# Designing a nanobody against a bacterial short-chain dehydrogenase

The target, a bacterial short-chain dehydrogenase: MPDLKGRTALVTGSSRGIGRGIAERLAASGAHVAVHYGHDERAAAETVAHLRERGGEAFAVGADLSTVAGVDTLLAEAGARFAESGRDRLDVLVNNAGFSTTFFEATTPEIFDRLFAVNARAPFFLVQRALPLLADGGRVVSVSSAAIRVAVSDVAYTMAKAAVVAMNRTLAHLLGERGITVNTVAPGAVDTDLTAAERREEPETRQVIIDMTALGRIGTPPDVADVVAFLASDEARWVTGQCVEVSGGLFLGLPPGIAH

The starting nanobody, numbered sequentially along its chain: QVQLVETGGGLVQAGGSLRLSCAASGNISGMNSVGWYRQAPGKQRELVAAIFSDGGPIYADSVQGRFTISRDNAKNAVYLQMNSLTPEDTAVYFCNAYPSGATFPLLGKEYWGQGTQVTVSS

Predicted starting complex, target first:
């Protein structure tokens, strides 16, 4: 199990879903975790309480990542809160905040701009503005999506998630002299509270995903979080500039039963 | 299956207010987006306001400051409060919901209401 004792971590969008799973997993490995939320302060407080109940160190920070001012606020507040605990560096930055919107014909310029501001622009400026705070030997891990490989209904989402992968390859090169690794995870279909309506109203879609997944199930937040914890650890010190799809083998070919 | 039914449209004089309601037959809690679009005669359907899974509303520039979108999960409803109406706001208003969310929005089904007419007279 990766060991993160004495390390600080900031996980964006970590009040629920995959981001909460990541925050829980890093805290279980001994990291001091900043839990970021956009609007749901109560969910963030519940996540922090859960981490603390298990002996972890955590705090919540609210910020609107649809603006660069929100990025600056997040980093300033997280930095100050870590400093109160005697920690002057950020060891792990996880760019997880993001959302999907709607299908191609319904995507307006306003929808497009908000999606890009959160899913692509914020990761860019989070890394850039965190450079003075990021530790040498630190870790940047971004959450993309298997939607960069498998066609999905939200075209703008795919564009933003692909941009993050491309950005991280260049950042891995630029930050390598500081021993900082920069990697991406690309989850497939994952059960979260955000998929609750889809589970109720689209059972046939869910079954298609299961049938087209080599490991024969929908993922869970821990399935993704365990890979993020590895990439955040010293064991991943020679892994940089990579994109790891964490999808259970989604849409690799014909359904396994049919292929045989 | 989600069905969306809009109410609250009608005729109103310029400067007036209306409150549109969208009742859903299925649970809209946890939907990736819920929102209002409008279509005037001879024009394309345009966004008016939406709430996305990141929690924050967005508004078209033409309605910013005058319209407010809200949702009531207990009543399974979405509302649009429209203030300071002008004749340019005259359109059919449609409620919309999109359940697909998360990191992999494959094959999401979009739900639309049949629309409610709003007419703003000068």
């Amino acid at each position: 199990m990766p060991d993160l004792k004495g390390r600080t971590a900031l996980v964006t969008g970590s009040s629920r879903g995959i981001g909460r799973g990541i925050a829980e997993r890093l805290a279980a490995s001994g990291a001091h975790v900043a839990v970021h939320y956009g609007h749901d302060e109560r969910a963030a407080a519940e996540t922090v309480a859960h981490l603390r109940e298990r002996g972890g160190e955590a705090f919540a920070v609210g910020a609107d990542l649809s603006t660069v001012a929100g990025v600056d606020t997040l980093l300033a507040e997280a930095g100050a809160r870590f400093a109160e605990s005697g920690r002057d560096r950020l060891d792990v930055l996880v760019n997880n905040a993001g959302f999907s919107t709607t299908f191609f014909e319904a995507t307006t310029p306003e929808i497009f701009d908000r999606l890009f501001a959160v899913n692509a622009r914020a990761p860019f400026f989070l890394v850039q503005r965190a450079l003075p705070l990021l530790a040498d030997g630190g870790r940047v891990v971004s959450v993309s999506s298997a939607a960069i490989r498998v066609a999905v209904s939200d075209v703008a989402y795919t564009m933003a998630k692909a941009a993050v992968v491309a950005m991280n390859r260049t950042l891995a090169h630029l930050l390598g002299e500081r021993g900082i690794t920069v990697n991406t995870v690309a989850p497939g279909a994952v059960d979260t509270d955000l998929t609750a309506a889809e589970r109720r109203e689209e059972p046939e879609t869910r079954q298609v995903i299961i049938d087209m997944t080599a490991l024969g199930r929908i993922g869970t937040p821990p399935d993704v979080a365990d890979v993020v914890a590895f990439l955040a650890s010293d064991e991943a010190r020679w892994v940089t500039g990579q994109c790891v799809e964490v999808s259970g083998g989604l849409f690799l070919g014909l359904p396994p039963g049919i292929a045989h | 299956q989600v069905q969306l039914v809009e109410t609250g449209g009608g005729l109103v004089q310029a400067g007036g207010s209306l409150r549109l309601s969208c009742a859903a037959s299925g649970n809209i809690s946890g939907m990736n987006s819920v929102g209002w679009y409008r279509q005037a005669p001879g024009k394309q359907r345009e966004l008016v306001a939406a709430i996305f899974s990141d929690g924050g509303p967005i508004y078209a520039d033409s309605v910013q400051g005058r319209f407010t979108i809200s949702r009531d999960n207990a009543k399974n409803a979405v509302y649009l409060q429209m203030n300071s109406l002008t004749p340019e706001d005259t359109a059919v208003y449609f409620c919309n919901a999109y359940p697909s969310g998360a990191t992999f929005p494959l094959l999401g089904k979009e739900y639309w209401g049949q629309g409610t007419q709003v007419t703003v007279s000068s």

All structures and binding outcomes here are computed predictions, not experimental measurements.

## Design 1

How does A102G/T103N/F104H in CDR3 compare with the starting nanobody, the first reference?

Predicted binding is reduced, and the complex cannot be modelled reliably. In the reference, binder Phe104 sits among target Ala146, Ala147, Val150, Val152 and Leu250, while binder Thr103 touches target Ile18. A polar histidine probably suits that hydrophobic pocket poorly, though any of the mutations could be responsible.

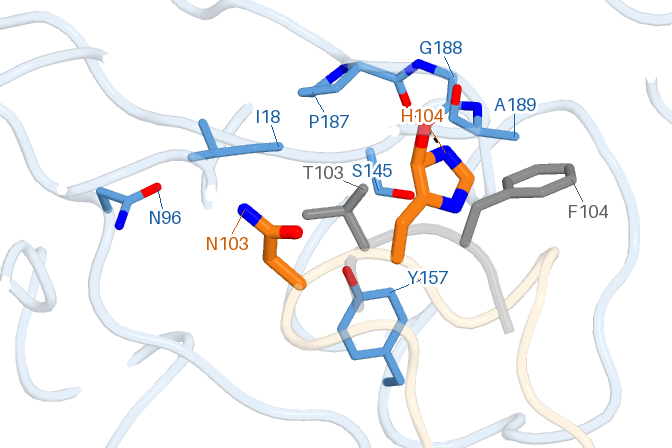
F104H and T103N near target Ile18, Ser145 and Tyr157, with old side chains gray, new ones orange and target residues blue. Throughout, dashed lines are the polar contacts of just the one model drawn; some don't hold up in repeat predictions, and the text doesn't count them.

## Design 2

What does S33Y/F52L/G55K do in CDR1 and CDR2?

This design comes out behind in the prediction, with no dependable binding geometry. The original Phe52 rests against target Phe99, Thr101 and Ile111, a surface leucine may cover less well. Tyrosine and lysine also add bulk where small residues only graze the target.

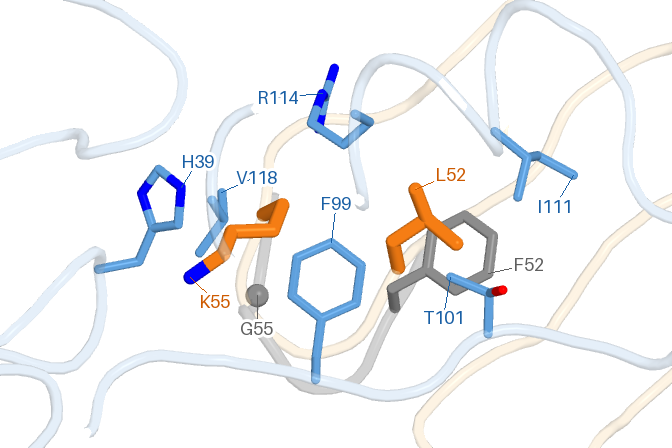
F52L and G55K near target His39, Phe99, Thr101 and Ile111.

## Design 3

What happens with K109T in CDR3?

Predicted binding is essentially unchanged. Lysine lies against target Glu202, whereas threonine hydrogen-bonds to it. Binder Pro105 meanwhile loses its backbone pairing with target Ser153, so gain and loss may cancel. The starting nanobody remains the reference.

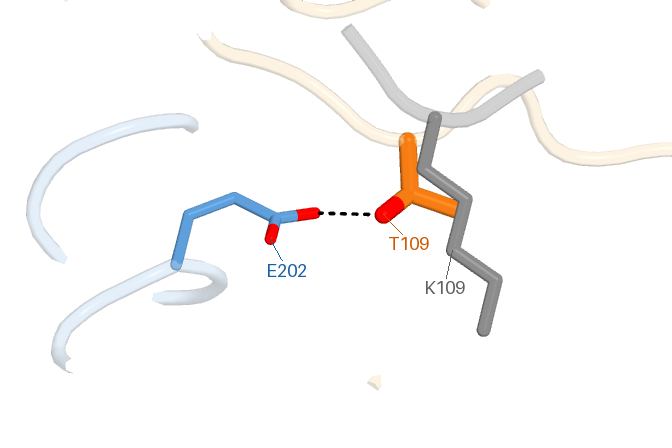
K109T beside target Glu202.

## Design 4

How does D54E/L106H/E110D fare?

The predicted effect is neutral, and the mutations are not kept. Binder Glu54 stays against target Phe99 but lacks aspartate's salt bridge to target Arg114. Binder His106 retains target Val152 while losing Ile209 and Phe251. New backbone hydrogen bonds from the binder's Gly55 and Gly56 to target His39, and from Gly56 to Arg114, may compensate.

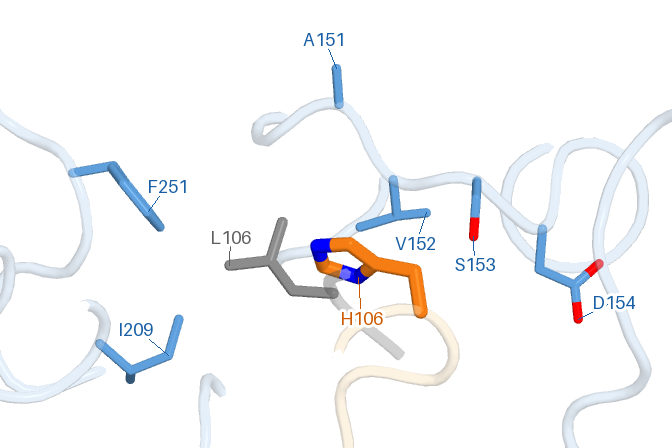
L106H near target Val152, Ile209 and Phe251.

## Design 5

What follows from P57T in CDR2?

It is predicted to improve binding and becomes the reference. Both proline and threonine only brush target Arg114, so direct contact does not explain the gain. Removing proline's constraint may let the loop resettle: binder Phe52 now reaches Arg114, and Ser33 replaces Asn32 in bonding to the backbone of target Ser100.

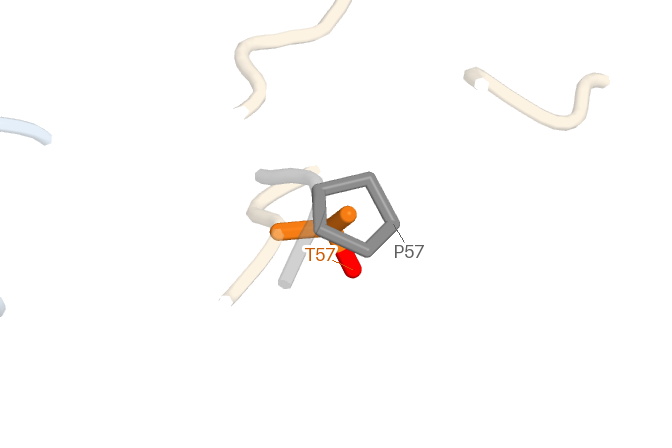
P57T, with no target residue close enough to be drawn.

## Design 6

Starting from the P57T reference, what does I28V/I58V/A102F do?

The predicted effect is positive, and all three mutations carry forward. Binder position 102 trades alanine's contact with target Thr195 for an aromatic ring against Ala189. Binder Val58 keeps target Glu110 and Arg114 but leaves Ile111, and Val28 gives up a backbone bond to target Glu201. The larger nonpolar surface at 102 may help, but its contribution is not isolated.

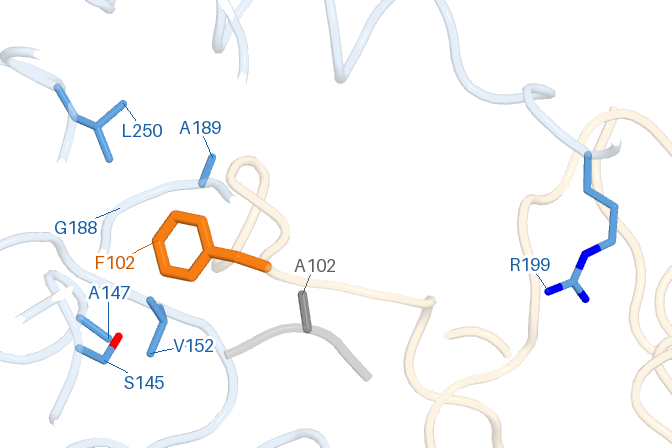
A102F near target Ala147, Val152 and Ala189.

## Design 7

How does S53I/G56F/F102G compare with the reference?

It comes out far behind in the prediction, and the nanobody shifts on the target. Glycine removes the ring that meets target Ala189, and binder position 53 loses its backbone bond to target Arg16. Binder Phe56 gains contact with target Arg114, but its bulk may disturb the CDR2 turn.

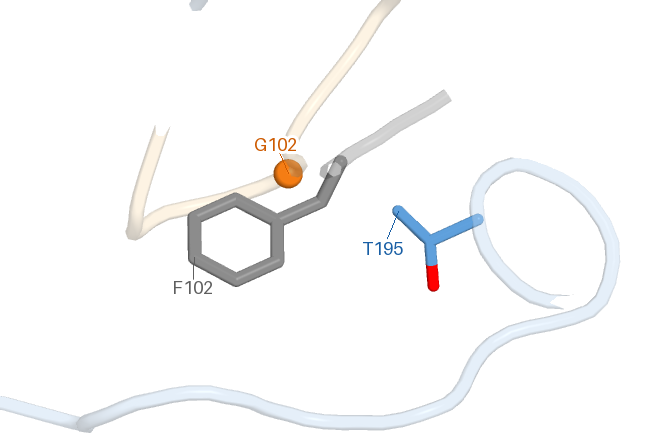
F102G near target Thr195, with the old binder overlaid on the new pose.

## Design 8

What is the effect of V58A alone?

Predicted binding is sharply reduced. Valine spans target Glu110 and Arg114, while alanine reaches only Glu110, and binder Ser53 loses its backbone bond to target Arg16. Since isoleucine also spans both, this position probably needs enough hydrocarbon to lie along the nonpolar stems of those charged side chains.

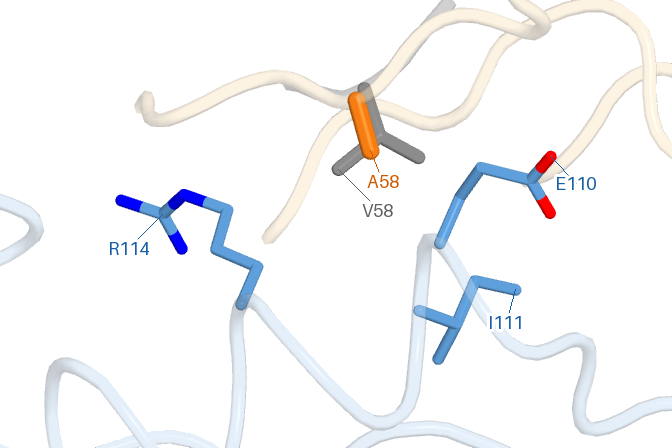
V58A beside target Glu110, Ile111 and Arg114.

## Design 9

What does S29N/G55L/V58R do?

The predicted effect is strongly negative, and no trustworthy pose emerges. Arginine at binder position 58 could pair with target Glu110, but would also face the like charge of Arg114. Leucine may crowd the spot where binder Gly55 skims target His39. Both explanations are tentative, and S29N may contribute too.

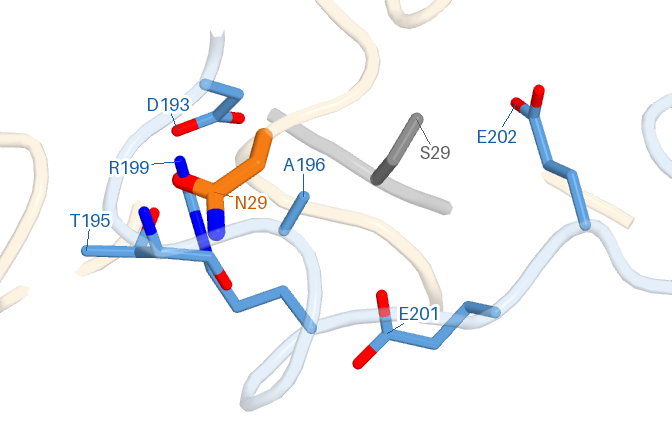
S29N near target Arg199, Glu201 and Glu202, with the variant overlaid on the earlier design's pose.

## Design 10

How does D54E/G55F/Y98K fare?

It is predicted to impair binding severely, and the nanobody changes position. Binder Glu54 pairs with target Arg16 instead of Arg114, and Phe55 finds new contacts around target Phe99 and Val118. However, binder Lys98 loses tyrosine's contact with target Phe103, and binder Ser33 no longer bonds to the backbone of target Ser100 and Thr101. The new contacts apparently cannot make up for the disrupted arrangement.

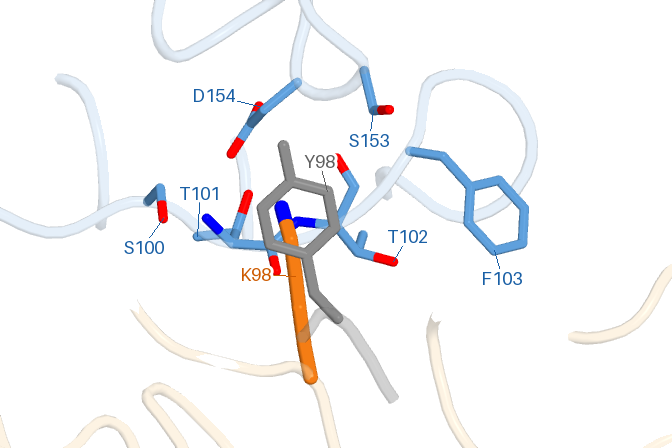
Y98K near target Thr101, Thr102 and Phe103.

## Design 11

What happens with G56S in CDR2?

The design falls far behind in the prediction. Serine, like glycine, makes only glancing contact with target His39 and Arg114. The losses lie nearby: binder Leu47, Ala50 and Phe52 lose target Glu110, Ile111 and Arg114, respectively. Glycine may permit a backbone shape that seats this face on the target helix, which would also fit the result with phenylalanine here.

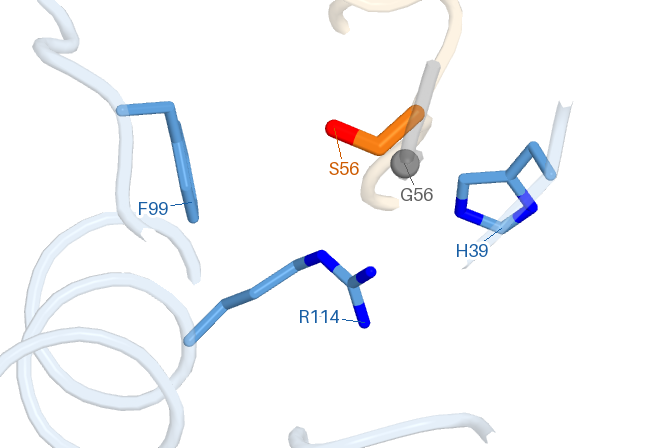
G56S near target His39, Phe99 and Arg114.

## Design 12

Design 6 is still the reference, so how does G101A/L106A/E110L in CDR3 compare?

Predicted binding is improved, making this the new reference. Binder Leu110 keeps the contact with target Phe103 while removing a negative charge close to target Glu105, plausibly easing repulsion. The new alanines touch the target only lightly, and position 106 loses a backbone bond to target Ser153. Elsewhere, binder Thr103 gains backbone pairing with target Val190, and Leu107 reaches target Ile209. No single mutation can be credited.

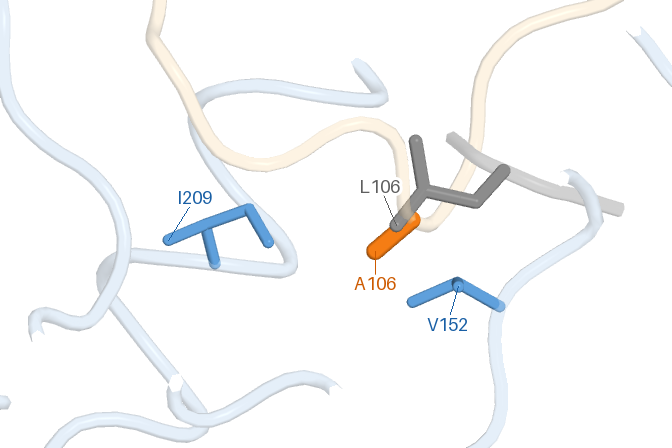
L106A near target Val152 and Ile209, with the old binder overlaid on the new pose.

## Design 13

What does K109Q do?

It draws level in the prediction and is not kept. Lysine and glutamine both just skim target Phe103, and binder Ser33 regains a bond to target Ser100 without evident benefit. Together with K109T, this suggests that a positive charge matters little here.

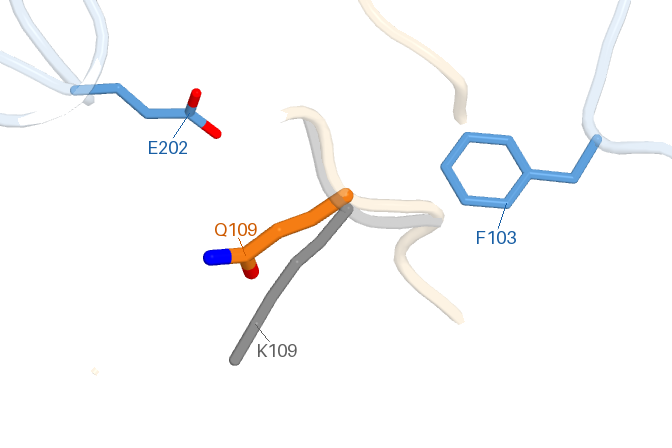
K109Q near target Phe103 and Glu202.

## Design 14

What follows from F52I/D54L/A101P?

Predicted binding is greatly reduced, and the binder moves. Its Ile52 keeps target Phe99 and Thr101 but cannot match the aromatic ring's reach to Ile111 and Arg114, and its Leu54 cannot form the salt bridge. Binder Pro101 meets target Thr195, while neighbouring Phe102 loses target Arg206 and Ile218. Both CDR2 and CDR3 thus seem to lose their fit.

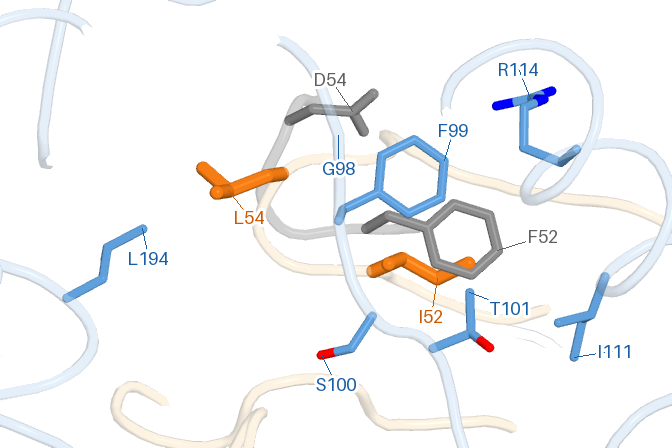
F52I and D54L near target Phe99, Thr101, Ile111 and Arg114.

## Design 15

How does G30R/S33T in CDR1 fare?

This pair comes out ahead in the prediction and becomes the reference. Binder Arg30 forms a salt bridge with target Asp193, where glycine had no lasting contact. Binder Thr33 keeps serine's interactions with target Thr101 and adds a hydrogen bond to the backbone of Ser100. Charge pairing and a more constrained hydroxyl could both help.

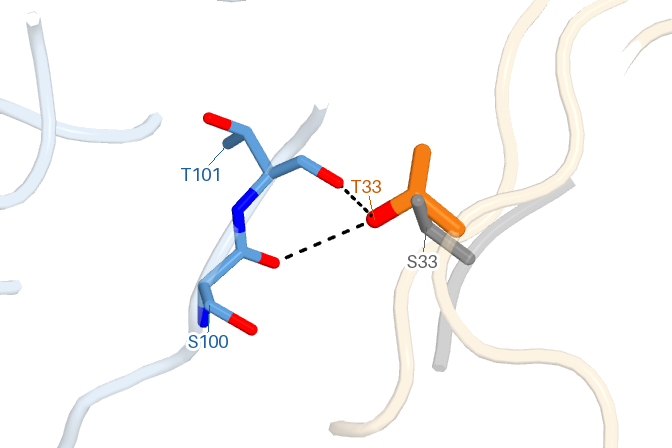
S33T beside target Ser100 and Thr101.

## Design 16

What is the effect of F102Y in CDR3?

Predicted binding holds steady, so phenylalanine stays. Tyrosine keeps target Asp191 and Ile218, adds Val190 and Ile209, and hydrogen-bonds to Arg206. Binder Thr103, however, loses its side-chain interactions with target Val190, which may offset those gains.

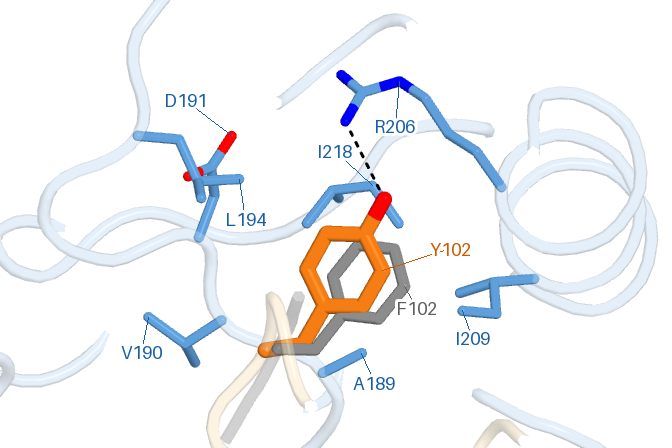
F102Y among target Val190, Asp191, Arg206, Ile209 and Ile218.

## The resulting nanobody

Design 15 is the best overall, carrying I28V/G30R/S33T/P57T/I58V/G101A/A102F/L106A/E110L. Its interface is modelled with confidence, and its predicted binding is far better than the starting nanobody's.

Its sequence: QVQLVETGGGLVQAGGSLRLSCAASGNVSRMNTVGWYRQAPGKQRELVAAIFSDGGTVYADSVQGRFTISRDNAKNAVYLQMNSLTPEDTAVYFCNAYPSAFTFPALGKLYWGQGTQVTVSS

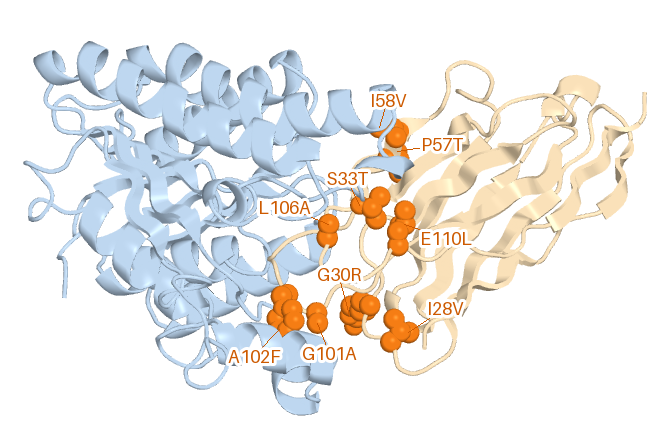
The whole final complex, with the target pale blue, the binder pale orange and side chains that differ from the start as orange spheres.

## What this target wants from a binder

In CDR3, the predictions favor aromatic and nonpolar side chains. Binder Phe104 fills the pocket around target Ala147, Val152 and Leu250, and either phenylalanine or tyrosine at 102 sits by target Arg206 and Ile218. Binder Thr103 bonds to target Val190, while Tyr98 and uncharged Leu110 meet target Phe103. Binder position 109 tolerates several polar residues.

In CDR2, they favor aromatic Phe52 across target Phe99 and Ile111, glycine at 56, threonine over proline at 57, and a branched hydrophobic residue at 58. Binder Asp54 pairs with target Arg114, although one design loses that salt bridge with no net predicted cost. In CDR1, they favor Arg30 opposite target Asp193 together with Thr33 against the backbone of target Ser100 and Thr101.

The clearest changes to avoid in the binder are replacing Gly56 and shrinking position 58 to alanine. Bulky residues at 55, aliphatic replacements for Phe52, glycine at 102 and histidine at 104 also look unfavorable in the predictions, though each appears only alongside other mutations.